Variants of a minibinder against a molybdopterin synthase sulfur carrier subunit

The target is the molybdopterin synthase sulfur carrier subunit from Gemmatimonadota.

Target sequence: MEVTVLFFAAHRERVGTADVVVSLPDRATVGTLLSELRARGGGWADLPSAPAVAVNRSYANVDSELSDGDEVALIPPVAGG

Starting binder sequence: SRHNNRQFGQLVASFRRQVELADRATDPAKKRSLKLEAQDYSEAGEYLVKNIPFSPELKRQFEEALAAWEKVRSQ

Here is the predicted structure of the unmutated complex.
């Protein structure tokens, strides 16, 4: 399956593009996607391993299953304490 | 949903804090870096508001943070 990943300002600067299409195995999760992105090396490896994400314009977590054509946006980190 | 509102409220709070840090920074390189981070929150927030029905109060808080950011962005 294929999914589209969106990057906002800071992440966009690290990876050099505002978006990318990624091919994934069937039943892949958000966690699978993040591992694949970071494995590209360079600025991609600086992406967080467990960011907040939006999948099809709803907040999701790393265990969420992805479907063909899904849109995944990486959300900047929030200050935790 | 309650989950979406909670997550977005945390983003708005972080955005406001980042705008304040960028506003107060005097070192040009540091200020540019802090502004990039603030821009990240503004872009993510606008994306989310466009597509998720957050509470009116949270949308108002985000719009206030955007207005503050617009003043700092030009610095």
């Amino acid at each position: 399956m294929e999914v589209t990943v969106l990057f906002f300002a800071a992440h966009r600067e690290r990876v050099g593009t505002a978006d990318v299409v990624v091919s994934l195995p069937d039943r892949a999760t958000v966690g699978t996607l993040l591992s694949e992105l970071r494995a590209r090396g360079g600025g991609w490896a600086d992406l967080p391993s467990a960011p907040a994400v939006a999948v099809n314009r709803s907040y999701a977590n790393v265990d969420s299953e992805l479907s063909d054509g899904d849109e995944v946006a990486l959300i900047p980190p929030v200050a935790g304490g | 949903s309650r989950h979406n509102n909670r997550q977005f409220g945390q983003l708005v709070a972080s955005f406001r804090r980042q705008v304040e840090l960028a506003d107060r920074a005097t070192d040009p390189a540091k200020k540019r870096s802090l502004k990039l981070e603030a821009q990240d929150y503004s872009e993510a927030g606008e994306y989310l508001v466009k597509n998720i029905p957050f509470s009116p109060e949270l949308k108002r808080q985000f719009e206030e943070a955007l207005a503050a950011w617009e003043k700092v962005r030009s610095q």

All structures and binding changes described here are computed predictions, not experimental observations.

The first mutant carries p.Asn4Ser in helix 1 of the binder, and predicted binding is essentially unchanged. Asn4 rests against target Tyr59, which the shorter serine only grazes, so that contact seems to contribute little. The starting sequence remains the working design.

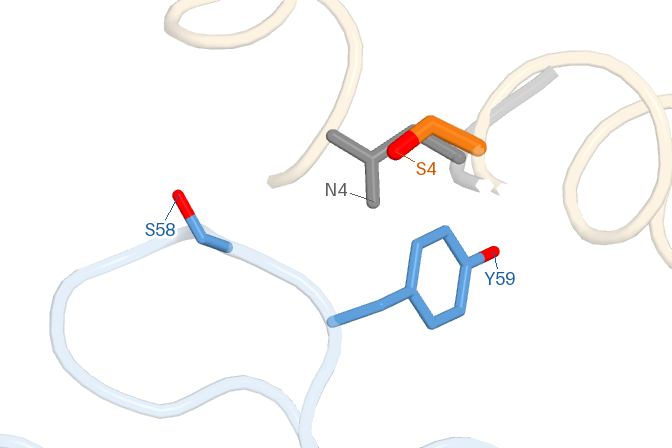
The p.Asn4Ser site beside target Ser58 and Tyr59, with the old side chain gray, the new one orange and target residues blue. Dashes in these pictures mark polar contacts in a single prediction; the discussion ignores those that don't recur across predictions.

With p.Leu48Tyr in helix 2, predicted binding is much weaker. Leu48 lies against target Tyr59 and Ile75. The tyrosine keeps Ile75 but trades Tyr59 for target Ala54, and new contacts elsewhere do not compensate. A larger ring with a polar tip probably fits this hydrophobic spot poorly, and leucine stays.

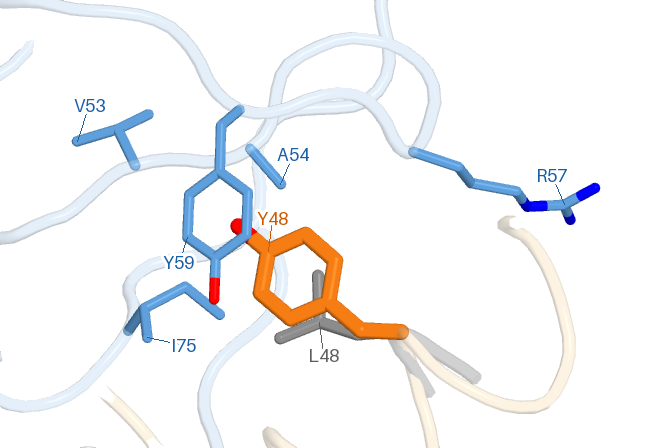
The p.Leu48Tyr site with target Ala54, Tyr59 and Ile75.

The p.Ala44Glu mutant, also in helix 2, comes out far behind in the prediction. Ala44 nestles against target Phe8 and Pro76, whereas the glutamate cannot be placed reliably. A likely reason is that this nonpolar patch offers neither room nor a partner for a carboxylate.

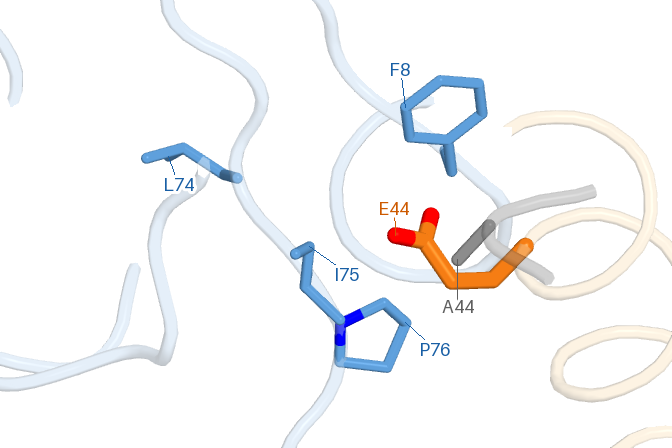
Target Phe8, Ile75 and Pro76 around p.Ala44Glu.

In helix 1, p.Gln10Asn leaves predicted binding about the same. Both amide side chains touch target Val78, so the extra length of glutamine appears unimportant. The working design keeps Gln10.

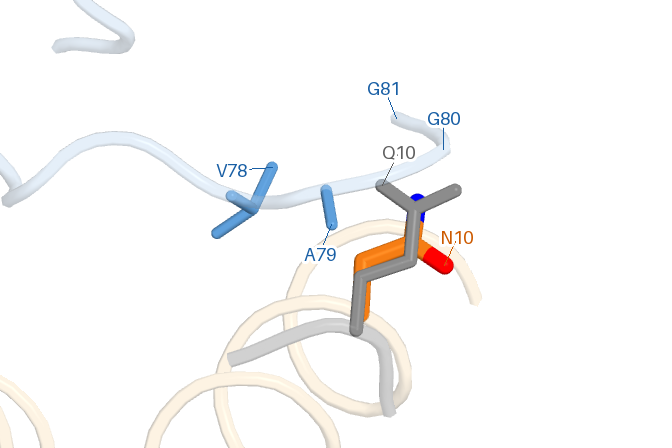
The p.Gln10Asn site near target Val78 and Ala79.

Predicted binding is much stronger with p.Asp40Ser in helix 2. Asp40 contacts target Phe8, Ala9, Ala10 and Pro76 and hydrogen-bonds to the backbone of both alanines. Serine retains just the Ala10 bond and the Pro76 contact, while binder Asn4 gains a hydrogen bond to target Ser58. Burying a charge is costly, so a small neutral hydroxyl may satisfy the target backbone more cheaply. Ser40 joins the working design.

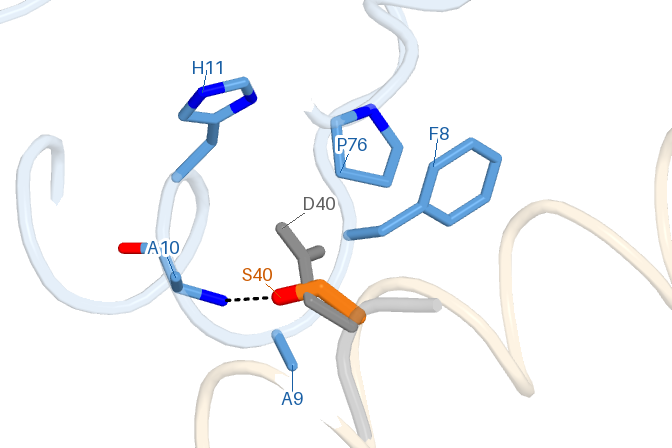
The p.Asp40Ser site with target Phe8, Ala9, Ala10 and Pro76.

Adding p.Asn51Arg at the end of helix 2 improves predicted binding. Asn51 only brushes target Asn56 and Arg57, while arginine forms a salt bridge with target Glu71. Its length and positive charge plausibly account for the gain, and it is carried forward alongside Ser40.

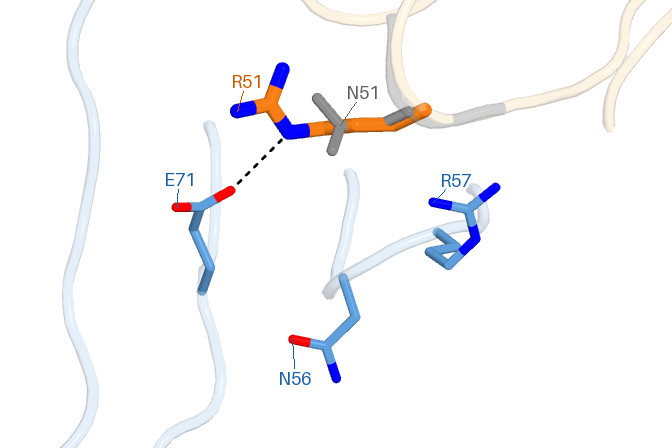
Target Asn56, Arg57 and Glu71 around p.Asn51Arg.

The helix 2 mutation p.Tyr47Ser reduces predicted binding. Tyr47 spreads across target Leu6, Phe8, Glu71 and Ala73 and hydrogen-bonds to Glu71. Serine reaches only Phe8, which suggests that a hydroxyl is of little use here without the ring that positions it and covers the nonpolar surface.

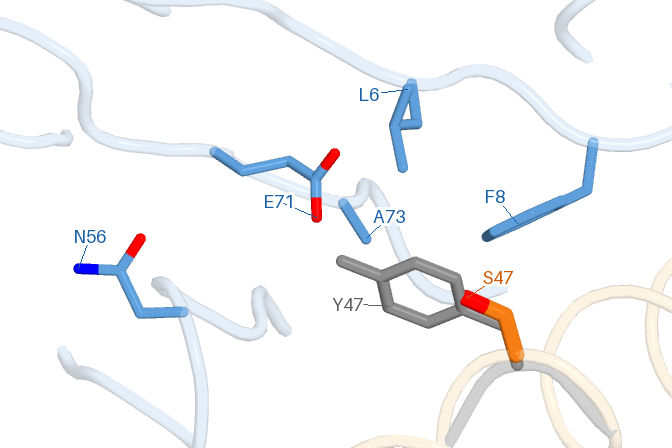
The p.Tyr47Ser site with target Leu6, Phe8, Glu71 and Ala73.

One helical turn earlier, p.Glu43Leu comes out behind in the prediction. Glu43 touches target Phe8 and Ala9, accepts a hydrogen bond from the Ala9 backbone and forms a salt bridge with target Arg12. Leucine preserves only the Phe8 contact. The lost polar interactions are the likely cost, and glutamate stays.

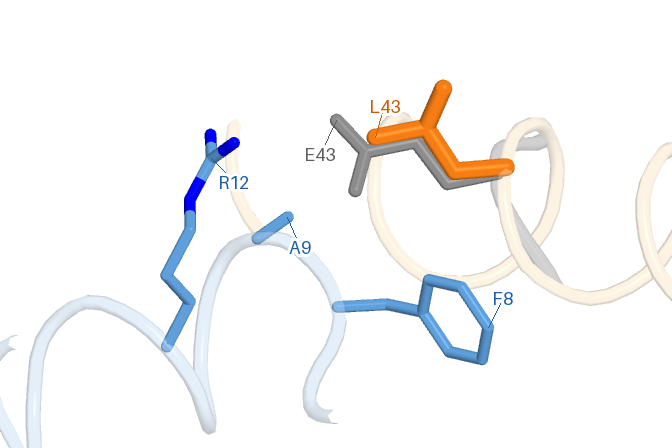
The p.Glu43Leu site beside target Phe8, Ala9 and Arg12.

Back at binder position 47, p.Tyr47Glu gives weaker predicted binding. Glutamate still meets target Leu6 and Phe8 but loses Ala73 and Glu71, and new hydrogen bonds from binder Arg51 to the target backbone do not make up for it. Repulsion from Glu71 may contribute, though the missing ring would explain both this mutant and the serine one.

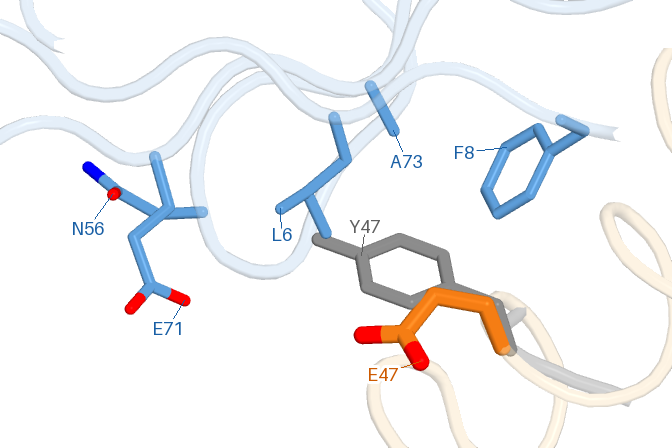
Target Leu6, Phe8, Glu71 and Ala73 around p.Tyr47Glu.

The p.Gln10Lys mutant comes out about level with the working design in the prediction and is not kept. Lysine leans on target Val78, as glutamine and asparagine do, so this position seems to tolerate some variation in length and charge.

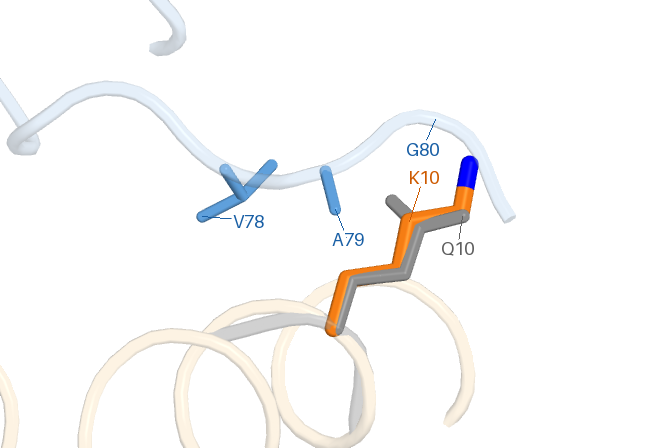
The p.Gln10Lys site near target Val78, Ala79 and Gly80.

Predicted binding is greatly reduced by p.Ala44Phe. The ring keeps alanine's contacts with target Phe8 and Pro76 and adds Ala54, Ala73 and Ile75. However, binder Gln10, Leu48 and Ile52 lose touch with target Val78, Ile75 and Ser58, respectively. Taken with the glutamate mutant, this suggests that bulk at position 44 keeps the rest of the binder from seating properly.

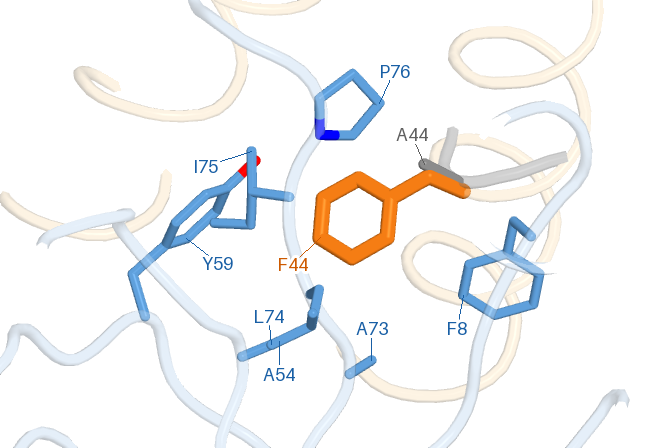
The p.Ala44Phe site among target Phe8, Ala54, Ala73, Ile75 and Pro76.

With p.Arg17Lys in helix 1, predicted binding is effectively unchanged. Neither side chain makes a lasting contact with the target, which fits the neutral result, and Arg17 stays.

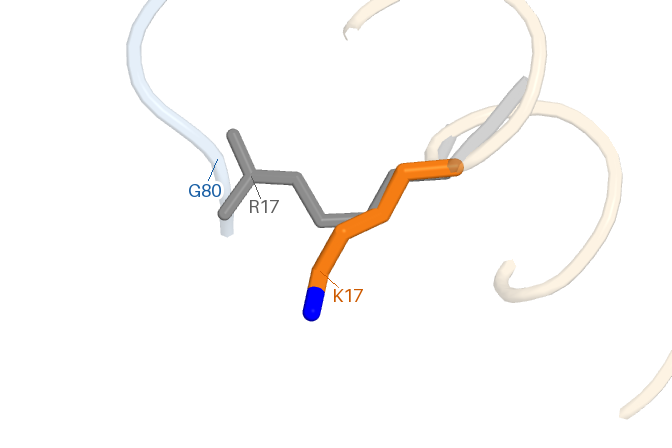
The p.Arg17Lys site with target Gly80.

At the same position, p.Arg17Trp also leaves predicted binding about where it was. Tryptophan finds no stable partner either, although binder Ser14 now touches target Val78. Position 17 appears to lie outside the interface, and the mutation is not kept.

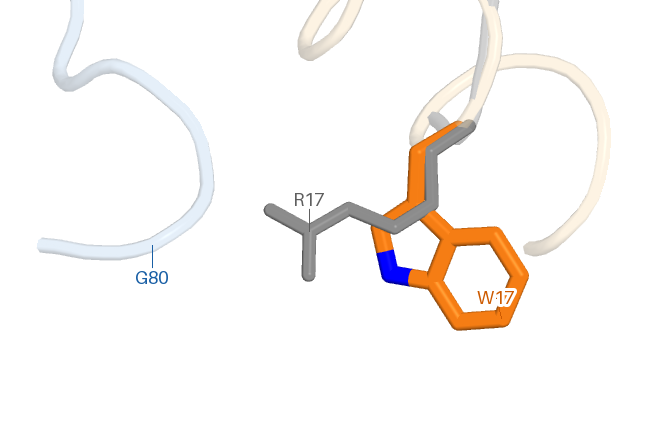
The p.Arg17Trp site with target Gly80.

The p.Tyr41Ser mutant in helix 2 comes out ahead in the prediction. Tyr41 lies against target Pro76 and Pro77 and hydrogen-bonds to the Pro77 backbone, whereas serine hardly reaches Pro76. Those losses do not explain the gain. Elsewhere, binder Leu11 now meets target Ile75 and binder Ser14 meets target Val78, so removing the ring may let helix 1 settle closer. Ser41 enters the working design.

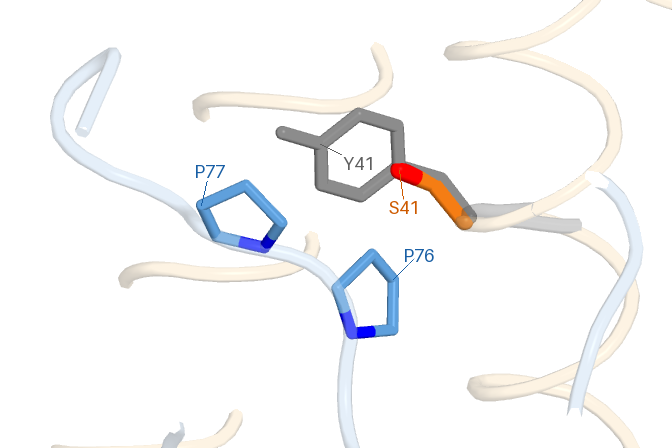
Target Pro76 and Pro77 beside p.Tyr41Ser.

In the loop after helix 2, p.Ile52Thr weakens predicted binding. Ile52 sits against target Arg57 and Ser58, while threonine instead hydrogen-bonds to the Arg57 backbone. Other contacts shift too: binder Tyr47 gains target Arg57, but binder Leu48 loses target Ile75. The new bond apparently does not repay the lost packing, and isoleucine stays.

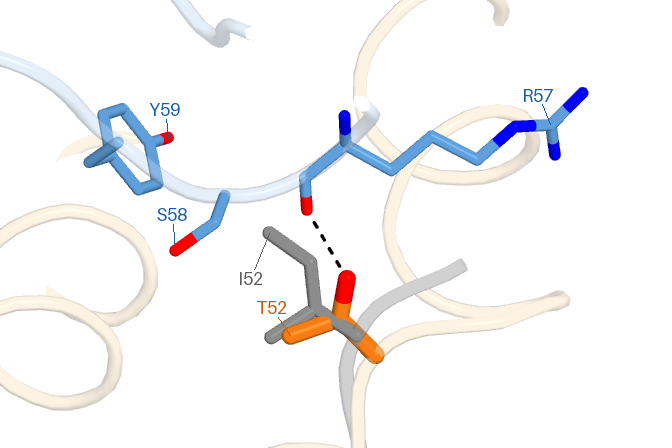
The p.Ile52Thr site with target Arg57, Ser58 and Tyr59.

Predicted binding is reduced with p.Phe8Arg in the binder's helix 1. The binder's Phe8 only skims target Tyr59, and arginine makes fuller contact with it. Among other shifts, however, binder Leu11 and Leu48 both part from target Ile75. The phenylalanine may help hold these leucines in place, and it is retained.

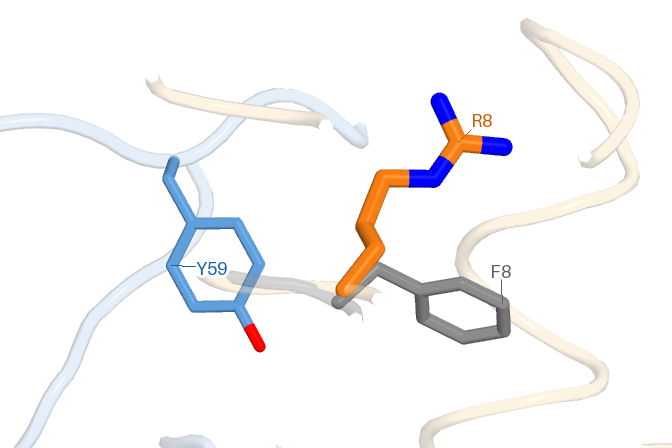
The binder's p.Phe8Arg site beside target Tyr59.

The best design overall combines p.Asp40Ser, p.Tyr41Ser and p.Asn51Arg. Its predicted binding is much stronger than that of the starting sequence, and its interface is modelled with confidence.

Final binder sequence: SRHNNRQFGQLVASFRRQVELADRATDPAKKRSLKLEAQSSSEAGEYLVKRIPFSPELKRQFEEALAAWEKVRSQ

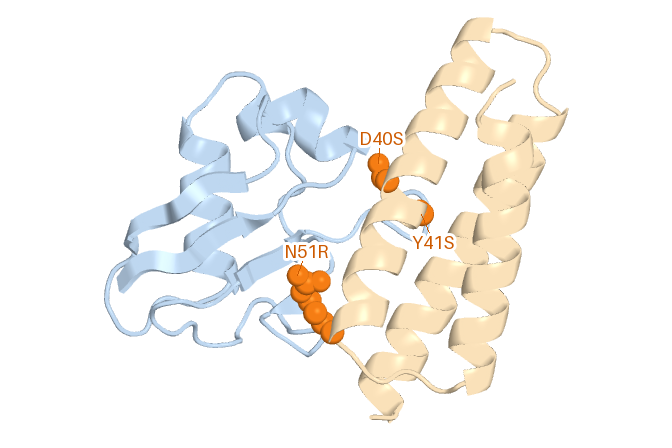
The whole final complex, with the target pale blue, the binder pale orange and the side chains that differ from the start as orange spheres.

For this target, the predictions favor a binder whose helix 2 covers the nonpolar surface around target Phe8, Ile75 and Pro76 with side chains of closely matched size. On the binder, that means a small alanine at 44, a tyrosine at 47 that also reaches target Glu71, and a leucine at 48, followed by a hydrophobic isoleucine at loop position 52. Charge is favored where it has a partner, as with binder Glu43 facing target Arg12 and binder Arg51 facing target Glu71. Small, neutral serine is preferred to aspartate at 40 and to tyrosine at 41. In helix 1, phenylalanine is preferred to arginine at 8, while positions 4, 10 and 17 are indifferent to the substitutions tried.

The predictions argue against enlarging position 44, putting tyrosine at 48, removing the ring at 47 or the carboxylate at 43, and making 52 smaller and more polar. They also caution against judging a side chain by its own contacts alone, since a residue that touches more of the target can do so at its neighbors' expense.